# Interface mutations in a minibinder against a KEOPS complex subunit

A lone phenylalanine is the only aromatic residue at the binding site of this target, a KEOPS complex subunit from the TACK group. It sits on a helix that mixes hydrophobic and acidic side chains, beside an exposed strand edge.

Target sequence: MRIEAEITLTCDNEKEAEAISMAVSPDNLVTPKELIIETRIMDSNVITLIEYQGEKIATFISTMDDLLDCISTAERAISVINKSMHF

Starting binder, 71 residues: MKRTITIRVDDEIRIPIEADGESPEDVLRLVRRALEWAEALMAELSDDARVVIRVIQEDDGSISIEVEDLN

Co-folded model of the target and the binder:
């Protein structure tokens, strides 16, 4: 089966978009051979394209889980920086 | 952060998900539930079926699934 996903994240600013884009880079993800992942930035949007060709939908779900975890981690890190008055 | 997710399975199933204000964990719950339904439907769909699965998080935190046949 073939699964195609487009994930668009609308960020508050380009700095946040850059941070999230780095977190979801293929270099930071476990990418099974059945998957092709590409991430690009357009203004303050992060666009990730995933193409899966395989027999097990669970493989795709696991990749989505990893991706969303990376986004969550990056978002929390950015939130911490914005709240702390750098000392 | 607004998240727009569009998933297509074999050009038969489309899963549009739009999350604004939801946590990443809640977004994953929507995606997982929709793909579980898609997997079950794939076993029953004909070759030329066109279906949209909509996933809705209710006020009580439960997830509702709506399936629309586009044929």
């Amino acid at each position: 089966m073939r699964i195609e996903a487009e994930i668009t994240l609308t960020c508050d600013n380009e700095k946040e978009a850059e941070a999230i884009s780095m977190a979801v880079s293929p270099d930071n993800l476990v990418t099974p051979k059945e998957l092709i992942i590409e991430t690009r930035i357009m203004d303050s949007n992060v666009i990730t394209l995933i193409e899966y060709q395989g027999e097990k939908i669970a493989t795709f779900i696991s990749t989505m889980d990893d991706l969303l975890d990376c986004i969550s981690t990056a978002e929390r890190a950015i939130s911490v920086i914005n709240k702390s008055m750098h000392f | 952060m607004k998240r727009t997710i569009t998933i297509r399975v074999d050009d038969e199933i489309r899963i549009p998900i739009e999350a604004d204000g939801e946590s990443p964990e809640d977004v994953l719950r929507l995606v997982r539930r929709a793909l579980e339904w898609a997997e079950a439907l794939m076993a029953e769909l004909s070759d030329d079926a066109r279906v949209v699965i909509r996933v809705i998080q209710e006020d009580d935190g439960s997830i509702s699934i709506e399936v629309e046949d586009l044929n």

The binder's first strand pairs with the target's edge strand, and its helix lies against the target helix. All structures and binding effects here are computed and would need experiments to confirm them. Mutations are always in the binder, and each mutant is built from and compared with the working design, the best so far.

## Thr6Glu, Arg8Gln and Glu25Asn

Binder strand residues Thr6 and Arg8 form backbone hydrogen bonds with target Glu6 and Glu4, respectively, and Arg8 adds a salt bridge to Glu4. Binder Glu25, on the helix, has no stable contact. The mutant is predicted to bind about as tightly as the working design, which is retained. The salt bridge disappears while both backbone pairings persist, suggesting that these strand positions contribute mainly through the main chain.

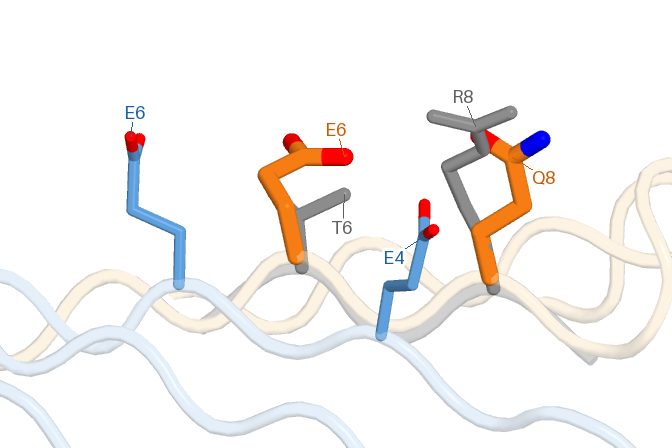
Arg8Gln and Thr6Glu near target Glu4 and Glu6, with old side chains gray, new ones orange and target residues blue. Each close-up shows one of several predicted models, with close polar atoms joined by dashes; the text counts only contacts that most of the models share.

## Thr6Asn, Asp10Ala and Pro24Ala

Binder Thr6 pairs with target Glu6, loop residue Asp10 touches target Met1 and bonds to Arg2, and helix residue Pro24 rests on target Ser72. Our model suggests that these mutations scarcely affect recognition, and they are not kept. Strand pairing survives and Ala24 reaches target Leu68 as well as Ser72, possibly offsetting the lost aspartate contacts.

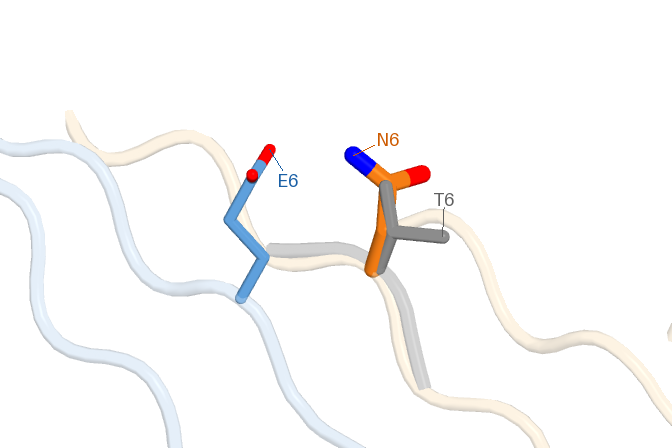
Thr6Asn beside target Glu6.

## Ile5Ser, Arg8Asn and Leu35Ala

On the binder strand, Ile5 lies against target Ile7 and Arg8 bridges to target Glu4. On the helix, Leu35 covers target Ile57, Phe60 and Ile61. The change hurts predicted binding and is dropped. The binder shifts, Ser5 trades packing for a bond to the target Thr8 backbone, Asn8 lacks the bridge and Ala35 loses target Ile57. Reduced hydrophobic packing is a likely cause.

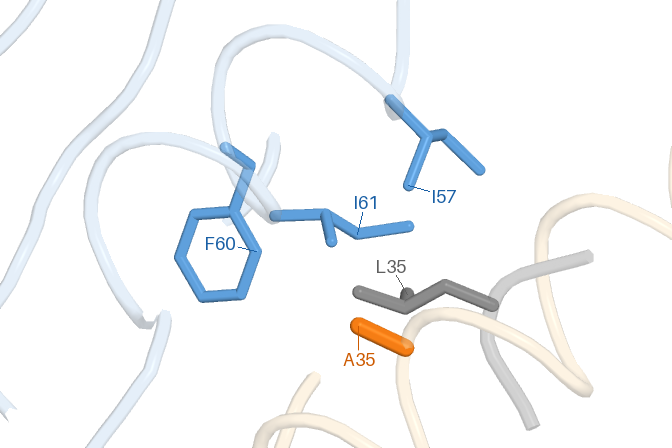
Leu35Ala beside target Ile57, Phe60 and Ile61.

## Met1Arg, Arg3Trp and Trp37Glu

The binder's terminal Met1 touches target Leu9, Ile20 and Glu75. Strand residue Arg3 meets target Leu9 and bridges to Glu75, while helix residue Trp37 has no stable contact. The computed result is a probable improvement, and this mutant becomes the working design. Arg1 forms salt bridges with target Glu16 and Glu75, and Trp3 settles among target Ile7, Leu9, Leu68 and Ile71. The combination plausibly fills a hydrophobic groove between strand and helix while preserving a positive partner for Glu75.

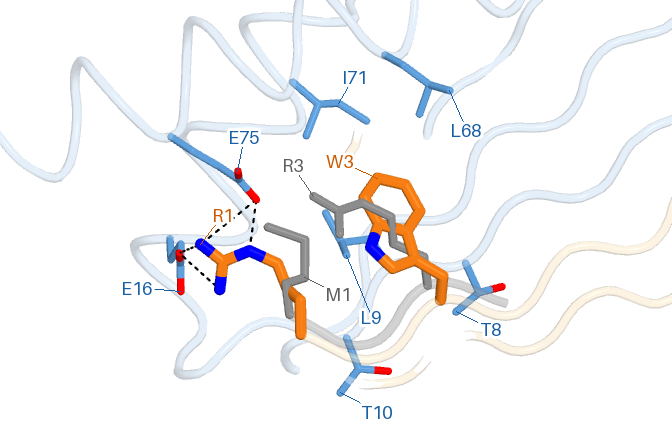
Met1Arg and Arg3Trp near target Leu9, Glu16, Leu68, Ile71 and Glu75.

## Thr6Asn, Ser23Pro and Pro24Ala

Binder Thr6 pairs with target Glu6, loop residue Ser23 has no lasting partner, and Pro24 now touches target Leu68, Ser72 and Glu75. Grafting these mutations onto the working design leaves its predicted grip about the same, so they are set aside. Asn6 preserves the pairing and Ala24 retains only target Ser72, suggesting that the proline's other contacts are dispensable.

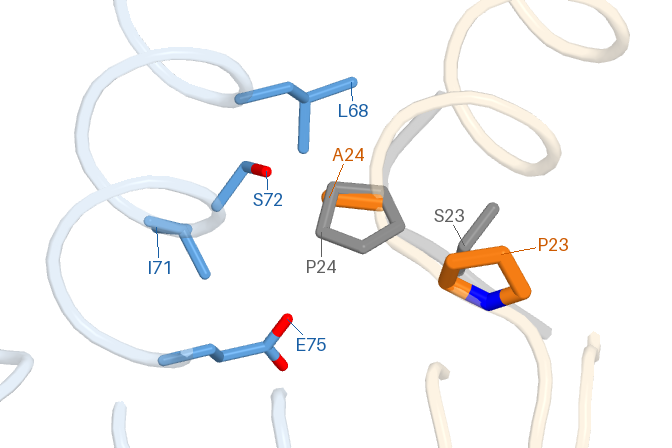
Pro24Ala and Ser23Pro near target Leu68, Ile71, Ser72 and Glu75.

## Thr6Asn, Pro24Ala and Glu25Gln

Binder Thr6 and Pro24 start with the same contacts, and Glu25 now hydrogen-bonds to target Ser72. In the model, the mutations render the binder neither more nor less sticky, and none is adopted. Ala24 touches target Leu68 and Ser72, while Gln25 finds no stable partner, so the lost hydrogen bond appears to matter little here.

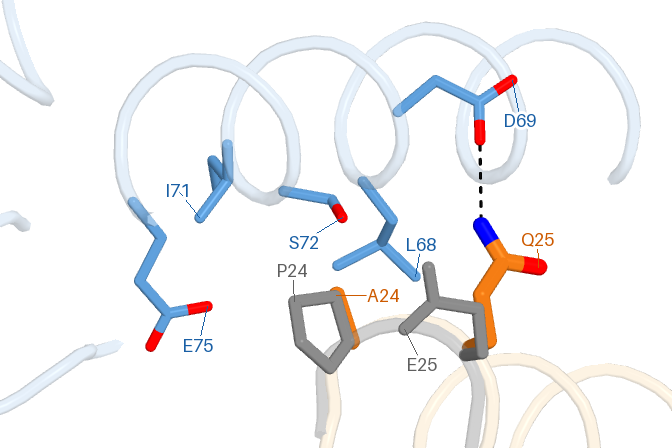
Pro24Ala and Glu25Gln near target Leu68, Asp69, Ser72 and Glu75.

## Pro24Ala, Leu28Tyr and Leu35Pro

Along the binder helix, Pro24 meets target Leu68, Ser72 and Glu75; Leu28 meets target Met64, Asp65 and Leu68; and Leu35 meets target Phe60 and Ile61. The mutant is predicted to bind far less tightly and is discarded. No reliable bound arrangement emerges, so contacts cannot explain the loss. A mid-helix proline, lacking an amide hydrogen, may distort the binder, and tyrosine may crowd the interface.

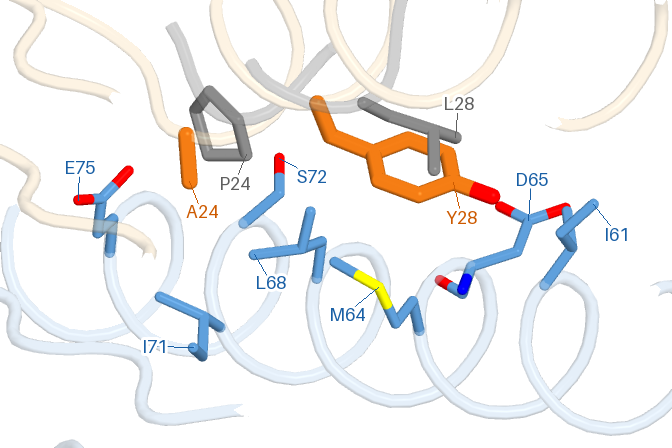
Leu28Tyr and Pro24Ala with target Met64, Asp65, Leu68 and Ser72.

## Arg1Val, Lys2Asp and Leu35Ile

Binder Arg1 bridges to target Glu16 and Glu75, Lys2 pairs with the target Thr10 backbone, and Leu35 contacts target Phe60 and Ile61. Our model suggests that these mutations hinder recognition, so the working design stands. Val1 loses both bridges, whereas Asp2 keeps the pairing and Ile35 adds target Ile57. A more negative binder terminus probably suits this acidic region poorly.

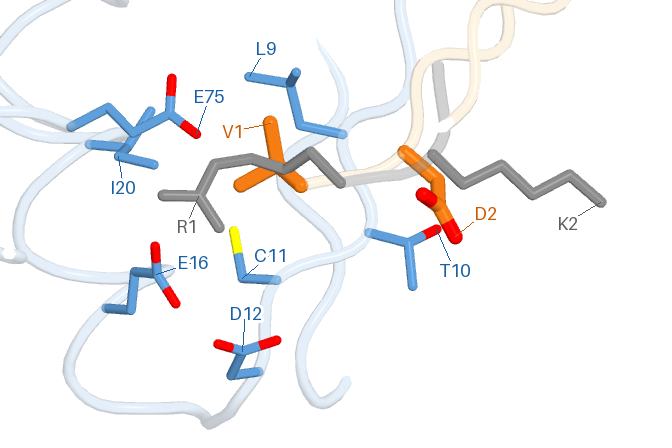
Arg1Val and Lys2Asp near target Leu9, Thr10, Glu16 and Glu75.

## Glu25Gln, Arg32Glu and Leu35Ile

On the binder helix, Glu25 bonds to target Ser72, Arg32 grazes target Ile61 and Asp65, and Leu35 covers target Phe60 and Ile61. The change is about neutral for predicted binding and is not kept. Gln25 loses the bond, Glu32 rests on target Ile61 and Ile35 again adds target Ile57. Isoleucine thus seems tolerated, which points to the terminal mutations as the previous mutant's weakness.

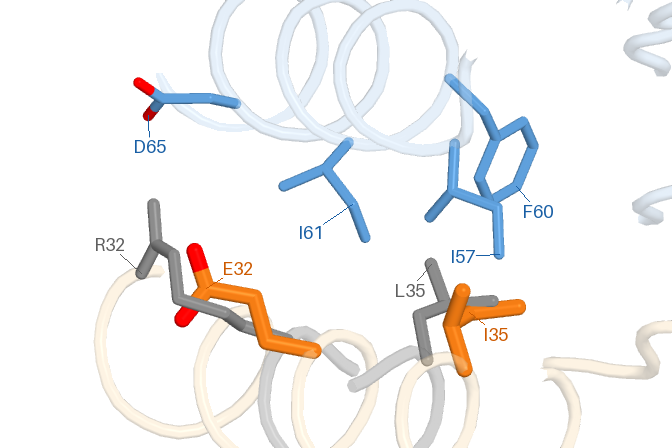
Leu35Ile and Arg32Glu near target Ile57, Phe60, Ile61 and Asp65.

## Lys2Leu, Val9Met and Asp10Trp

Binder Lys2 pairs with target Thr10, strand residue Val9 touches target Ile3, and Asp10 engages target Met1 and Arg2. The prediction is a probable impairment, and the mutant is dropped. Backbone pairing and the Ile3 contact persist, while Trp10 leans on target Arg2 but loses aspartate's extra hydrogen bond. Alanine loses that bond without evident cost, so the contacts offer no clear explanation; added bulk or the lost lysine charge may contribute.

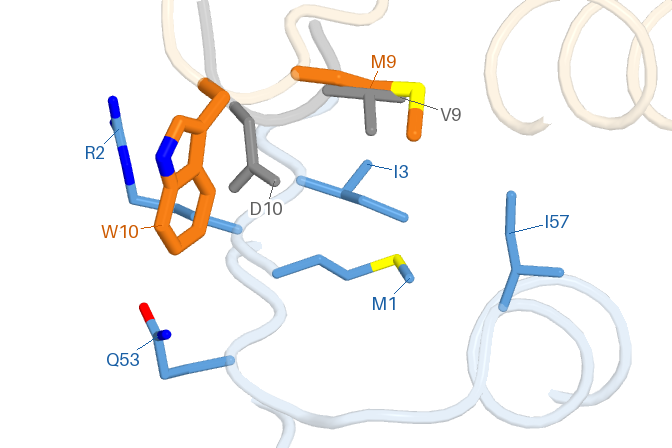
Asp10Trp and Val9Met near target Met1, Arg2 and Ile3.

## Asp10Tyr, Leu28Ala and Glu39Gly

Binder Asp10 engages target Met1 and Arg2, Leu28 covers target Met64, Asp65 and Leu68, and helix residue Glu39 touches target Ile57. Grafting in these mutations greatly loosens the predicted grip, and they are rejected. The binder cannot be placed with confidence, leaving the cause uncertain. Candidates are a cavity at position 28, a helix-weakening glycine and a bulky ring at position 10.

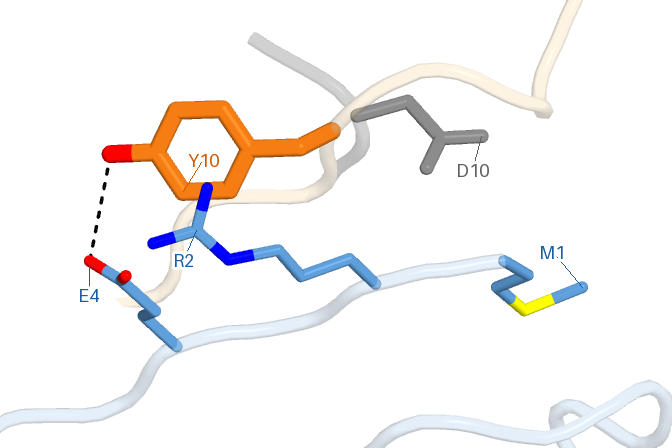
Asp10Tyr with target Met1, Arg2 and Glu4.

## Thr4Val, Pro24Ala and Leu28Lys

Binder Thr4 pairs with the target Thr8 backbone, while Pro24 and Leu28 lie along the target helix between Met64 and Glu75. The mutations render the modelled binder stickier, and this mutant becomes the working design. Val4 keeps the pairing, and Ala24 touches target Ile71 and Ser72 and bonds through its backbone to Glu75. Lys28 gives up target Met64 but retains Asp65 and Leu68 and bridges to Asp69. Lysine may suit this spot because its aliphatic stem packs while its tip meets an acid. Pro24Ala also appears in neutral mutants, so it is unlikely to explain the gain alone.

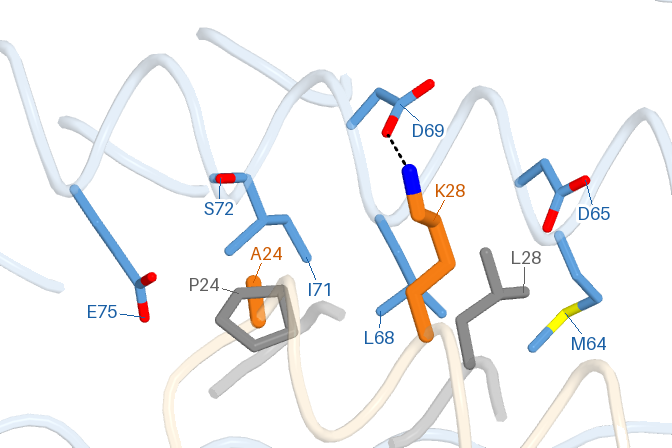
Pro24Ala and Leu28Lys near target Asp65, Leu68, Asp69, Ser72 and Glu75.

## Trp3Tyr, Val4Ala and Glu39Lys

Binder Trp3 occupies the groove of target Ile7, Leu9, Leu68 and Ile71, Val4 pairs with target Thr8, and Glu39 touches target Ile57. The mutant is expected to bind about as tightly as the working design and is not adopted. Tyr3 retains only target Leu9 but hydrogen-bonds to Glu75, perhaps compensating for lost packing. Ala4 and Lys39 preserve the earlier contacts.

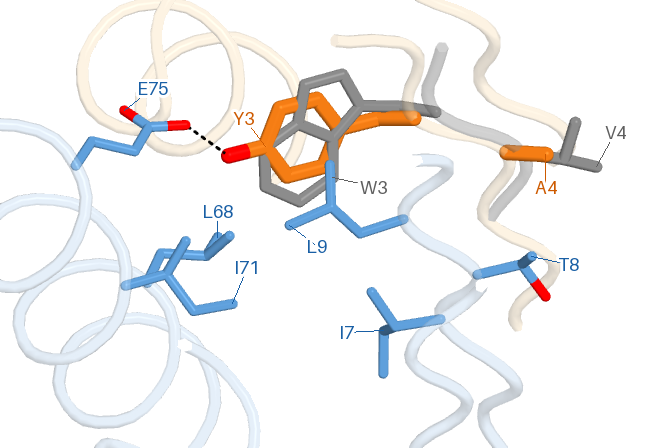
Trp3Tyr and Val4Ala near target Ile7, Thr8, Leu9 and Glu75.

## Asp10Ala, Glu25Gln and Glu36Leu

Binder Asp10 engages target Met1 and Arg2, Glu25 currently lacks a stable partner, and helix residue Glu36 only brushes target Ile61. Our model suggests that these mutations enhance recognition, and all are carried forward. Ala10 keeps the backbone pairing, Gln25 hydrogen-bonds to target Asp69 and Ser72, and Leu36 packs against target Ile61. Removing three negative charges may also ease repulsion from the acidic target. Gln25 makes no such bonds in earlier mutants, so its role seems to depend on its neighbors.

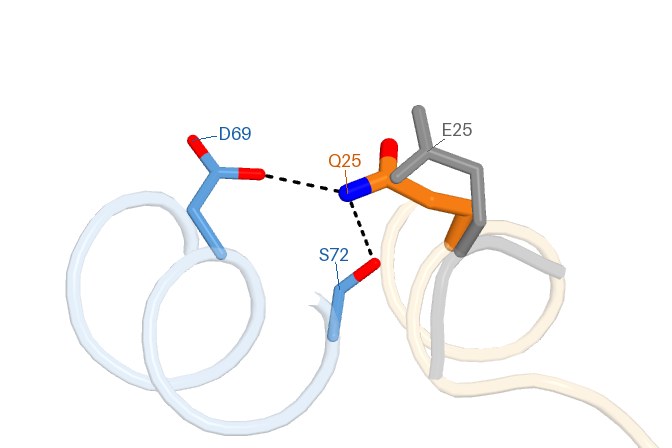
Glu25Gln beside target Asp69 and Ser72.

## Arg1Tyr, Val9Leu and Val31Arg

Binder Arg1 bridges to target Glu75, Val9 touches target Ile3, and helix residue Val31 sits on target Met64 and Leu68. The change severely hurts predicted binding and is discarded. Tyr1 gains target Cys11 but loses the bridge, and Leu9 keeps its contact. Arg31 bridges to target Asp65 but loses Leu68. Placing a long, charged side chain in a hydrophobic patch probably costs more than that bridge returns, although the other mutations may share the blame.

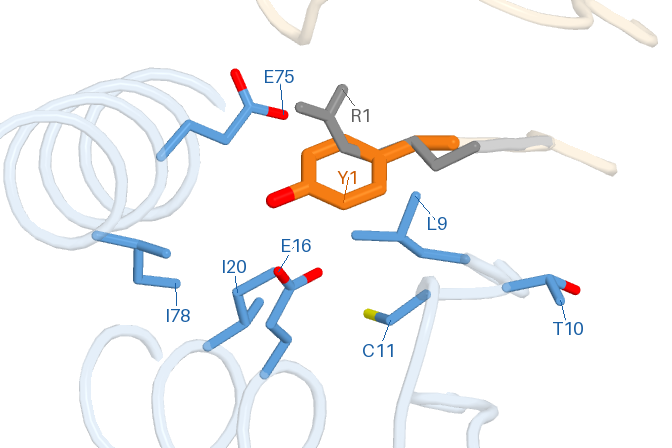
Arg1Tyr near target Leu9, Cys11, Glu16 and Glu75.

## Thr6Asn, Met42Leu and Ala49Glu

Binder Thr6 pairs with target Glu6, helix residue Met42 skims target Ile57, and loop residue Ala49 has no stable contact. The computed result is a probable wash, and the working design stays. Asn6 keeps the pairing, Leu42 reaches target Met1 and Glu49 remains unengaged, consistent with peripheral roles for these side chains.

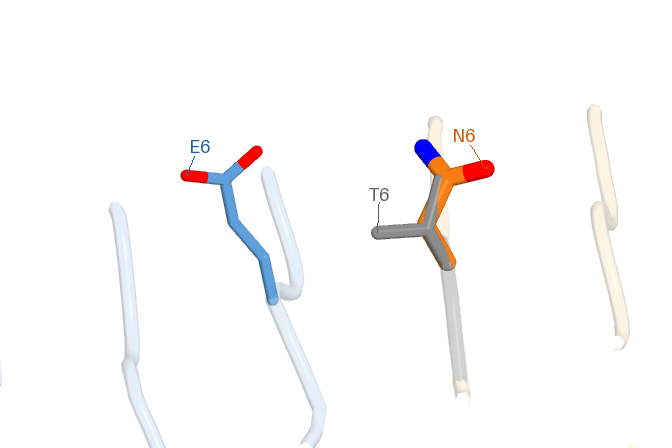
Thr6Asn next to target Glu6.

## Thr6Asn, Ala19Val and Glu39Asp

Binder Thr6 pairs with target Glu6, Ala19 on the second strand has no lasting contact, and Glu39 touches target Ile57. Adding these mutations leaves the predicted grip essentially unchanged, and they are not retained. Asn6 and Asp39 keep the same partners and Val19 gains none, which probably explains the tie.

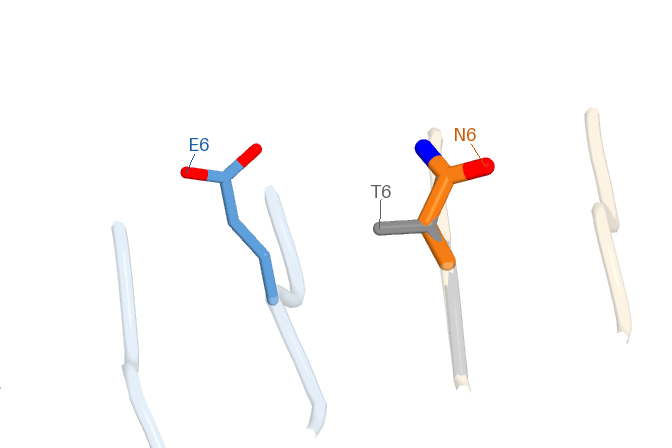
Thr6Asn with target Glu6.

## What the target wants from a binder

The best design combines Met1Arg, Arg3Trp, Thr4Val, Asp10Ala, Pro24Ala, Glu25Gln, Leu28Lys, Glu36Leu and Trp37Glu. It is predicted to bind far better than the start, with a confidently modelled interface.

Final sequence: RKWVITIRVADEIRIPIEADGESAQDVKRLVRRALLEAEALMAELSDDARVVIRVIQEDDGSISIEVEDLN

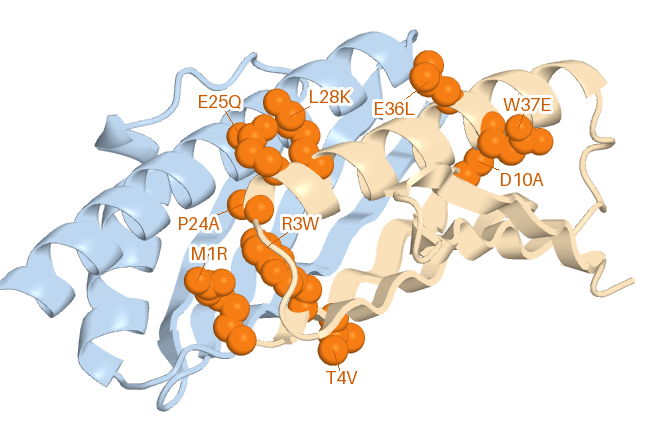
The final complex, with the target pale blue, the binder pale orange and side chains that differ from the start as orange spheres.

Because mutations come in groups, individual preferences are inferences. The predictions favor a binder strand whose positions 2, 4, 6, 8 and 10 pair with the target backbone, with some side-chain freedom at 4, 6 and 8. Between them, hydrophobic Ile5 and Val9 meet target Ile7 and Ile3. Arginine is favored at position 1, near target Glu75, and tryptophan or tyrosine at 3.

On the binder helix, the predictions favor hydrophobic residues at 27, 31, 35 and 36, against target Phe60, Ile61, Met64 and Leu68. Alanine at 24, glutamine at 25 and lysine at 28 together suit the polar stretch of target Asp69, Ser72 and Glu75, while position 39 accepts either charge.

The predictions disfavor combinations that strip positive charge from the binder's amino terminus, put large aromatics at 10, shrink the side chains at 5, 28 or 35, place arginine at 31, or introduce proline or glycine within the helix.